# A helical minibinder against a putative pre-16S rRNA nuclease

The target was a putative pre-16S rRNA nuclease from the Parcubacteria group, or possibly one domain of it. Its site combined a helical surface, bearing both hydrophobic and acidic side chains, with a neighbouring strand and loops.

Target sequence: MRILAIDFGEKHIGCAIADSNGHVATKLPTLEVVSMHDAVSRVGIVVKSEHIDLVVLGLPLSFQFEQTPMCEIVRTFANALAAATGVRIAFVNEILSSDLSKQFMHAQKDHSVSAQILLQDYLDKTDERIT

Starting binder, 91 residues: MKEEKLRRVEELLERAYEKIERGRPDPREMLEIIELLIELEEDPELRRVAKLIREKYREAISRPRLSKAEARRFLMFAINMHQSIKERAEQ

Modelled complex:
């Protein structure tokens, strides 16, 4: 199963992919986008070219645990992507990264590193449930 | 010299991945990878985090068992650092 994680932003789309075995996340180039339509189109190309079975999207609830305009934008992106590609979408809460992961992410200043950490957290939890 | 170390890290990462997935992580190999990445990293903040990763790895291997998930997490950090250093070197 091939999984793509997305750290959605209005101008920058952070991307990470699970390897062929689905156990370790690696980052992909950050996409520079100009609109919601552009974001859906360009991520849709990645979904098709990388044969993605599942897209994992972070929900940015971190600041106040309140639904923000960004959460609604992420859901709009997810719905449009699913409509365009048929890909399955899973949402994950961005709040619960470990202290080490948070320090690593902040030091890198790279949206695709954020997506990579999000994906690794997802993979680790999914593997624990199966075993 | 920098290129040689980057190639060494790439070789070690491939071997580390295989060992981890076979359930036989090699702590000496992973520590070598991390030490090389610390030597290669020129950004002071990123080097500080690489040293923190080293300390957390030493703590993790001091326990009787390092889980596959833990080993994979440290491998992920190392892969990311290697990729980022290579990208900056190519600019």
């Amino acid at each position: 199963m091939r999984i793509l994680a997305i750290d959605f932003g209005e101008k920058h789309i952070g991307c990470a992919i699970a390897d062929s075995n689905g156990h370790v996340a690696t980052k992909l180039p950050t996409l520079e986008v100009v609109s919601m339509h552009d974001a859906v189109s360009r991520v849709g190309i990645v979904v098709k070219s990388e044969h993605i079975d599942l897209v994992v999207l972070g929900l940015p609830l971190s600041f106040q645990f309140e639904q923000t305009p960004m959460c609604e934008i992420v859901r709009t992106f997810a719905n449009a992507l699913a409509a365009a590609t048929g890909v399955r979408i899973a949402f994950v809460n961005e709040i619960l990264s470990s202290d080490l992961s948070k320090q690593f992410m902040h030091a890198q200043k790279d949206h695709s590193v954020s997506a990579q950490i999000l994906l690794q957290d997802y993979l680790d939890k999914t593997d624990e449930r199966i075993t | 010299m920098k290129e040689e170390k980057l190639r060494r890290v790439e070789e070690l990462l491939e071997r580390a991945y295989e060992k981890i997935e076979r359930g036989r992580p090699d702590p000496r190999e992973m520590l070598e990878i991390i030490e090389l990445l610390i030597e290669l990293e020129e950004d002071p903040e990123l080097r500080r985090v690489a040293k923190l990763i080293r300390e957390k790895y030493r703590e993790a291997i001091s326990r009787p068992r390092l889980s596959k998930a833990e080993a994979r997490r440290f491998l992920m950090f190392a892969i990311n650092m290697h990729q980022s250093i290579k990208e900056r070197a190519e600019q």

All structures and binding effects described here were predicted by computation, and none was measured in a laboratory.

In the starting model, binder helix 3 lay along the target's Leu100, Phe104 and Ala107. Helix 4 ran from the target's acidic patch (Asp121, Asp124 and Asp127) past Phe104 to Lys27, while helix 1 met the loop around target His23. Each variant made one change to the running best and was compared with it.

## The acidic patch and the face of helix 3

R73K, in helix 4, was predicted to weaken binding. The binder's Arg73 had formed salt bridges with the target's Asp121 and Asp124, hydrogen-bonded to Ser101 and rested against Gln120. With lysine, the complex could not be modelled reliably. Lysine kept the charge, so the loss probably reflected the longer reach of arginine and its flat guanidinium group, which can engage several partners at once.

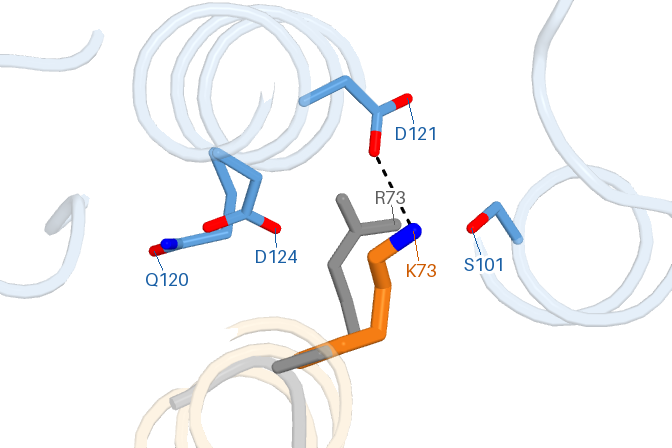
R73K is shown near target Ser101, Gln120, Asp121 and Asp124, with the old side chain gray, the new one orange and target residues blue. Only one of the repeated predictions is pictured each time, with dashes for its possible hydrogen bonds; the text follows the consensus of the predictions, so the two can differ.

E45K came out far behind in the prediction. The binder's Glu45, in helix 3, had only grazed the target's Ala107, yet reversing its charge left no dependable placement for the binder. So marginal a contact did not explain the size of the effect.

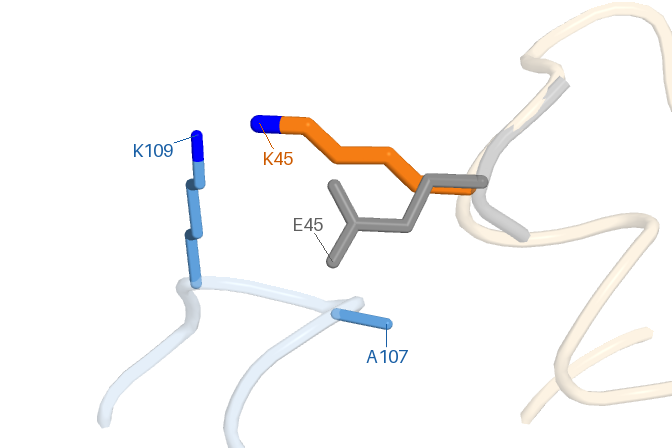
E45K is laid onto the earlier design's pose, beside target Ala107 and Lys109.

With I53L, the binder was predicted to bind much more weakly. Its Ile53 had nestled against the target's Leu100 and Phe104, and the leucine variant had no well-defined binding mode. The two side chains are equally large and similarly hydrophobic but branch at different carbons, which suggested that shape mattered here.

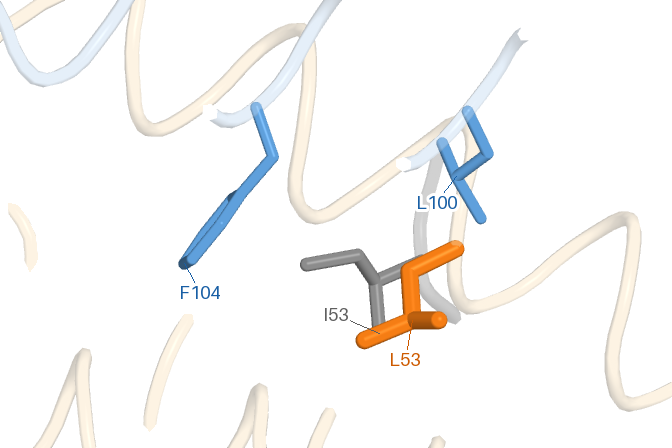
I53L is shown with target Leu100 and Phe104.

K56W was predicted to weaken binding sharply. Lys56, further along binder helix 3, had leaned on the target's Leu100, as lysine can through its hydrocarbon stem. Tryptophan gave no trustworthy complex, perhaps because its rigid rings could not fit where a slim, flexible chain had lain.

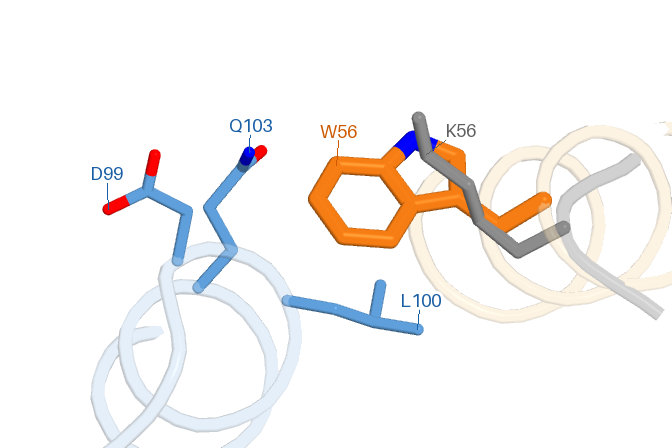
K56W is shown with target Asp99, Leu100 and Gln103.

## The Lys27 strand and the rim of the helical surface

Q83E left predicted binding about the same, and the starting design remained the running best. Gln83, in binder helix 4, had lain against the target's Lys27. Glutamate might have paired with that lysine, but it made no lasting target contact. Binder Glu87 also lost its salt bridge to Lys27, and binder Arg72 its hydrogen bond to target His23, without evident cost.

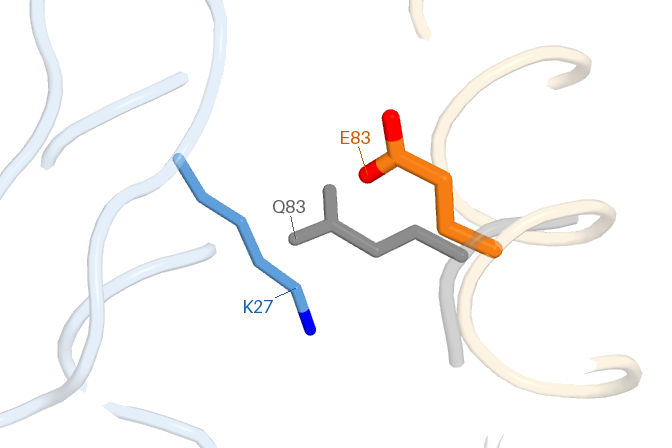
Q83E is shown with target Lys27.

L46V came out ahead in the prediction and became the running best. Valine kept the contacts that the binder's Leu46 had made with target Ala107 and Gln108, while binder Val49, a turn away, gained one with target Gln103. The shorter side chain may have let helix 3 settle closer to the target.

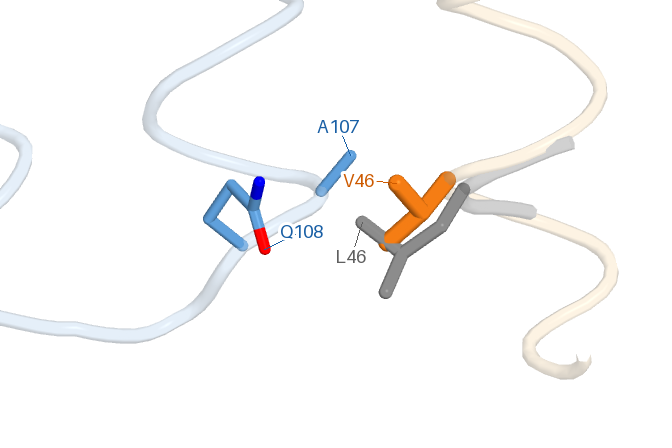
L46V is shown with target Ala107 and Gln108.

The L52D variant was predicted to bind more weakly. Binder Leu52 had covered part of the target's Leu100, whereas aspartate only brushed Leu100 and Gln103. A short, charged side chain was probably a poor substitute on this nonpolar surface. Binder Tyr17 gained packing and a backbone hydrogen bond with target Gly22, evidently too little to compensate.

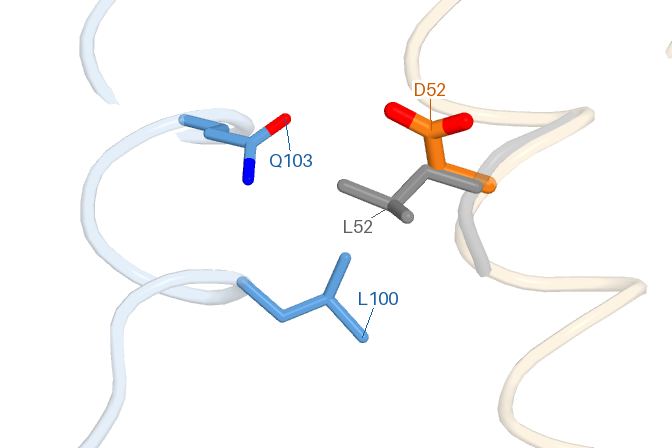
L52D is shown with target Leu100 and Gln103.

## Around the acidic patch, Phe104 and Leu100

R73Y fell far behind the running best in the prediction. Tyrosine could offer a hydrogen bond, but it could not replace the salt bridges from binder Arg73 to target Asp121 and Asp124, and the binder's position became uncertain. The loss exceeded that with lysine, consistent with a role for charge as well as geometry.

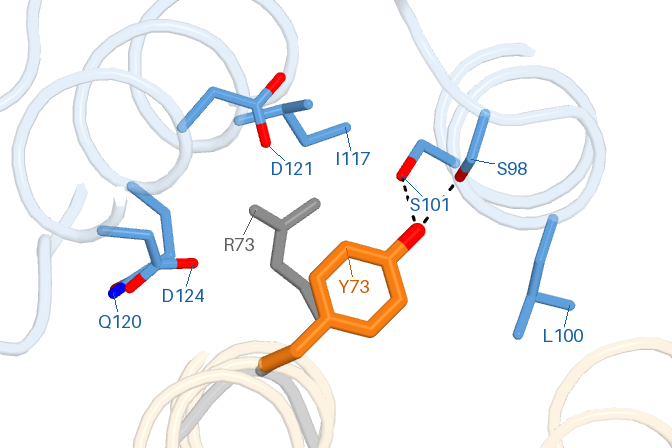
R73Y is shown with target Ser101, Gln120, Asp121 and Asp124 among the surrounding residues.

M81W was predicted to weaken binding greatly. Met81, in binder helix 4, had rested on the ring of the target's Phe104, and the tryptophan variant yielded no credible arrangement. Methionine can bend to follow an aromatic ring, whereas the larger, stiffer indole may have crowded the interface.

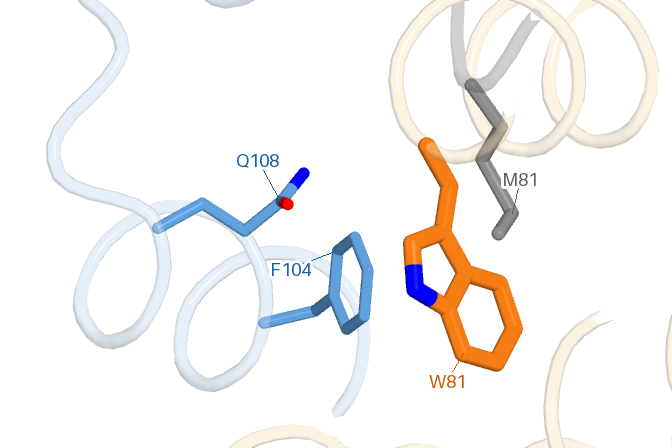
M81W is shown with target Phe104 and Gln108.

For R73I, the prediction was again much weaker binding. The binder's arginine had reached target Ser101, Asp121 and Asp124, but isoleucine could neither hydrogen-bond nor balance charge, and no reliable complex emerged. A hydrocarbon side chain seemed ill suited to this polar patch.

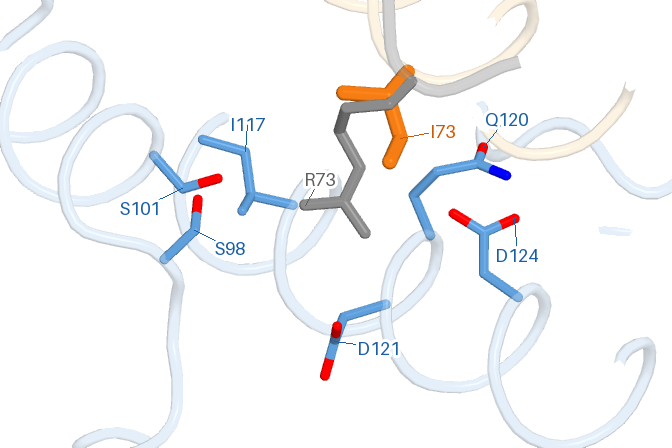
R73I is shown with target Ser101, Gln120, Asp121 and Asp124 and their neighbours.

V49E also came out far behind in the prediction. Binder Val49 had fitted against the target's Gln103, Phe104 and Ala107, and glutamate left the docking unresolved. The likely cost was that of taking a carboxylate out of water and pressing it onto a largely hydrophobic surface with no opposite charge.

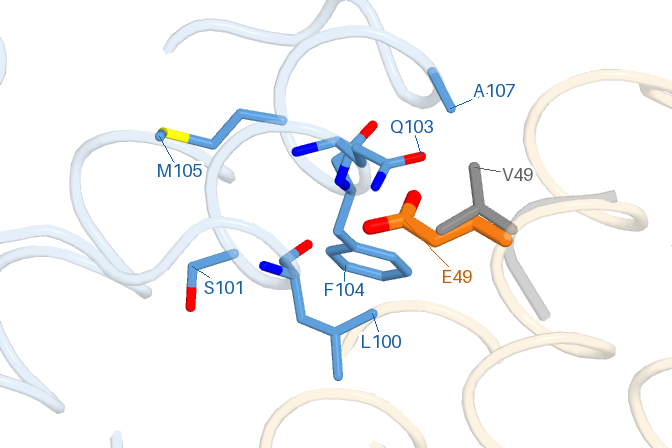
V49E is laid onto the earlier design's pose, with target Gln103, Phe104 and Ala107 among the residues drawn.

R73S was predicted to bind far more weakly. The modelling could not place the binder with any assurance once serine replaced its Arg73. Though polar, serine was uncharged and presumably too short to span target Ser101, Asp121 and Asp124. Its small size also argued against crowding as the common cause of the losses here.

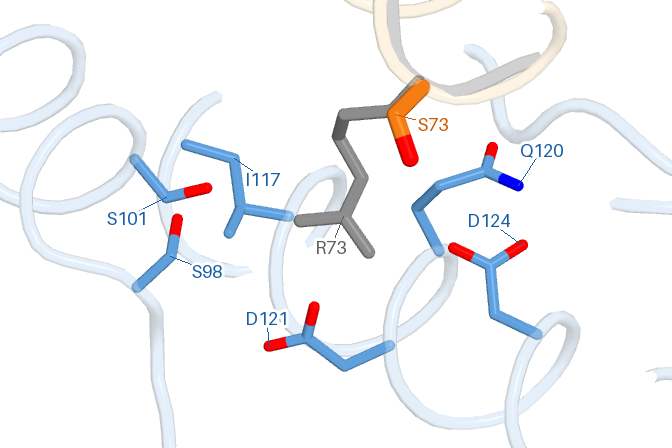
R73S is laid onto the earlier design's pose, near target Ser101, Gln120, Asp121 and Asp124.

F74R brought a large drop in predicted binding. Phe74, in binder helix 4, had scarcely reached the target's Leu100, and arginine made no persistent target contact. Other packing disappeared, however: binder Val46 with target Gln108, binder Leu52 with target Leu100, and binder Asn80 with target Gln116. Such scattered losses suggested that the phenylalanine had helped hold the binder's helices in position.

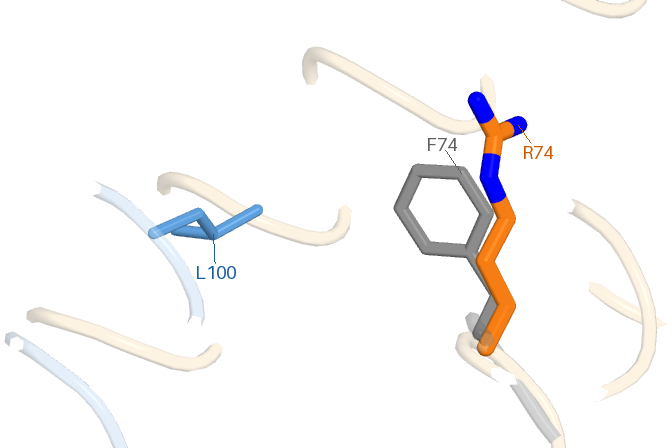
F74R is shown with target Leu100.

## Between Lys27 and Ala107

E87K was predicted to weaken binding. Glu87, near the end of binder helix 4, had formed a salt bridge with target Lys27 while sitting close to the like-charged target Asp110. Lysine found no stable partner. Binder Gln83 lost a hydrogen bond to the Lys27 backbone, and binder Val46 lost contact with target Gln108. Repulsion between the lysines may have disturbed this edge.

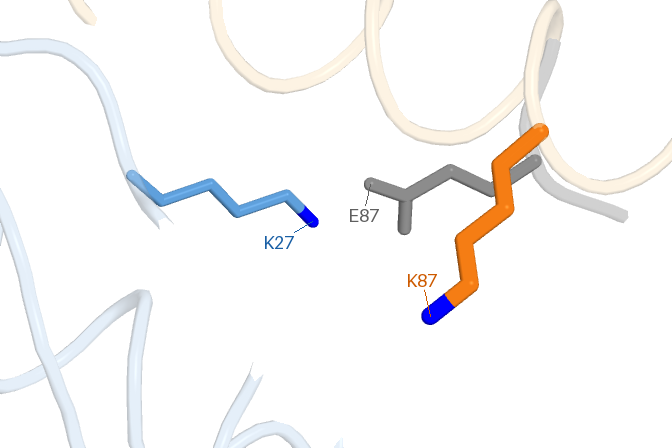
E87K is shown with target Lys27.

S84T was predicted to strengthen binding and was carried forward alongside L46V. Both the binder's Ser84 and the new threonine hydrogen-bonded to target Lys27, so the contacts did not account for the gain. The added methyl group might have steadied the hydroxyl in a useful orientation.

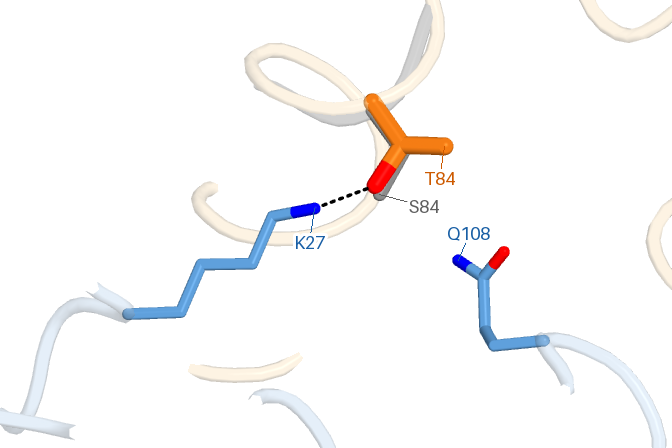
S84T is shown with target Lys27 and Gln108.

M81Y finished well behind in the prediction, by a large margin. In place of binder Met81 and its contact with target Phe104, tyrosine gave no convincing complex. As with tryptophan, a rigid aromatic ring apparently could not occupy the space that suited methionine.

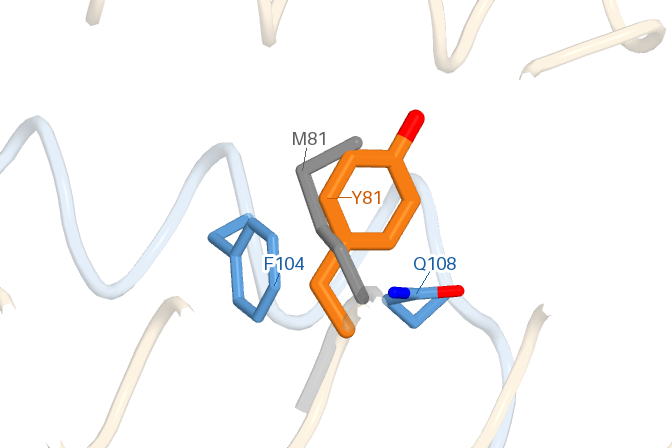
M81Y is laid onto the earlier design's pose, beside target Phe104 and Gln108.

With E45L, predicted binding was far weaker. In the running best, binder Glu45 lay against target Ala107, a seemingly reasonable partner for leucine, yet the variant had no dependable pose. Since positive and neutral replacements both fared badly, the carboxylate itself may have mattered, although the contacts did not show how.

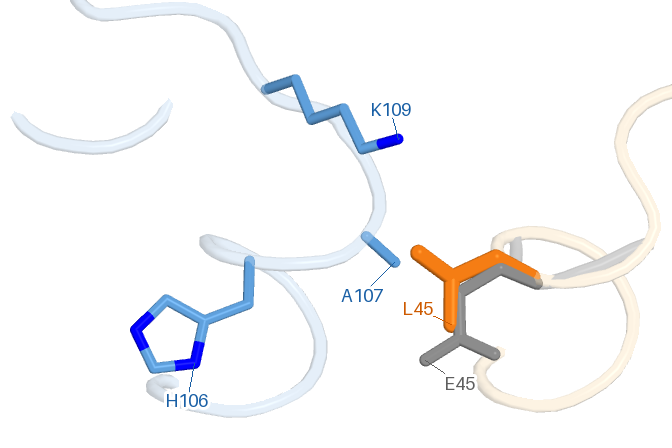
E45L is laid onto the earlier design's pose, beside target His106, Ala107 and Lys109.

N80S was predicted to bind much more tightly and became the running best. Asn80, in binder helix 4, had touched target Phe104 and Gln116 and hydrogen-bonded to Gln108 and Gln116. Serine kept the Phe104 contact and the hydrogen bond to Gln116 but gave up the rest. In helix 1, binder Glu21 gained a hydrogen bond to target His23. The smaller side chain may have let the whole binder seat better, outweighing the local losses.

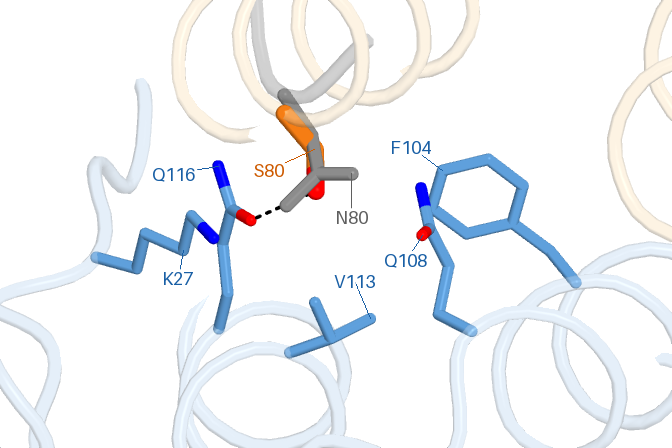
N80S is shown with target Lys27, Phe104, Gln108, Val113 and Gln116.

E87T made no appreciable difference to predicted binding and was not kept. Threonine had no regular target contact, so binder Glu87's salt bridge to target Lys27 was gone, as was its unfavorable proximity to target Asp110. These effects may have cancelled. The result also suggested that the setback with E87K came from adding positive charge more than from removing the salt bridge.

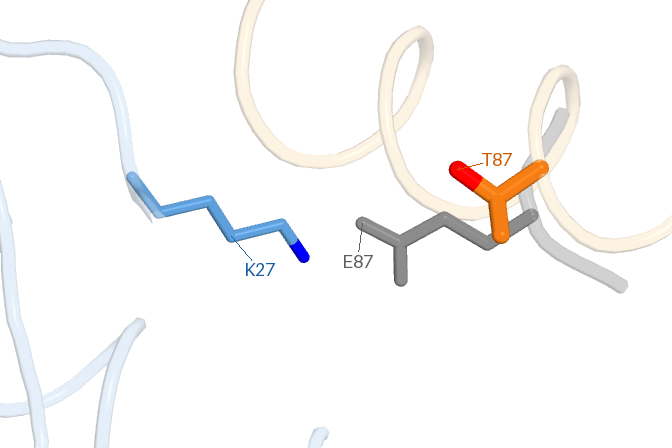
E87T is shown with target Lys27.

## The complex as a whole

The best design combined L46V, S84T and N80S. It came out far ahead of the starting binder in the prediction, with a confidently modelled interface.

Final binder: MKEEKLRRVEELLERAYEKIERGRPDPREMLEIIELLIELEEDPEVRRVAKLIREKYREAISRPRLSKAEARRFLMFAISMHQTIKERAEQ

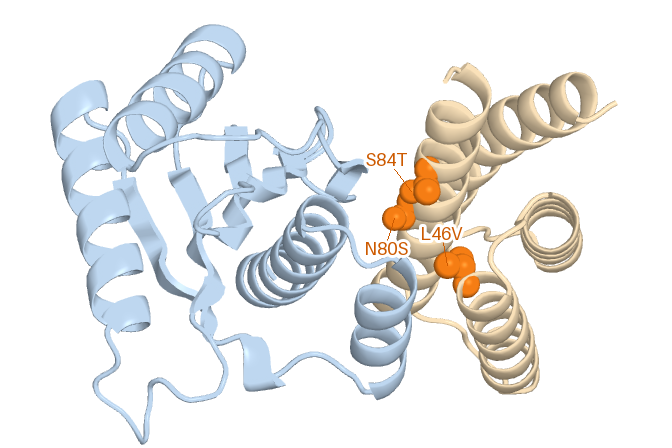
The final complex is shown with the target pale blue, the binder pale orange and the side chains that differ from the start as orange spheres.

## What the target asked of a binder

The predictions favored a close hydrophobic fit over the target's Leu100, Phe104 and Ala107. On the binder, this meant valine at 46 and 49, leucine at 52, isoleucine at 53 and flexible methionine at 81. Binder Phe77 also covered this surface, and Met76 met target Ile117, but neither was varied.

At the target's Asp121 and Asp124, the predictions favored arginine at binder position 73 over every alternative tried, including lysine. Small hydroxyl side chains did best further along helix 4, with Ser80 facing target Gln116 and Thr84 facing target Lys27. Binder Glu45 and Phe74 were worth keeping despite their modest contacts, while positions 83 and 87 each tolerated a substitution.

The changes to avoid, according to the predictions, were acidic side chains at binder positions 49 and 52, bulky rings at 56 and 81, and positive charge at 45, 74 and 87. Each predicted gain came from a modest adjustment of side-chain size that preserved the position's hydrophobic or polar character.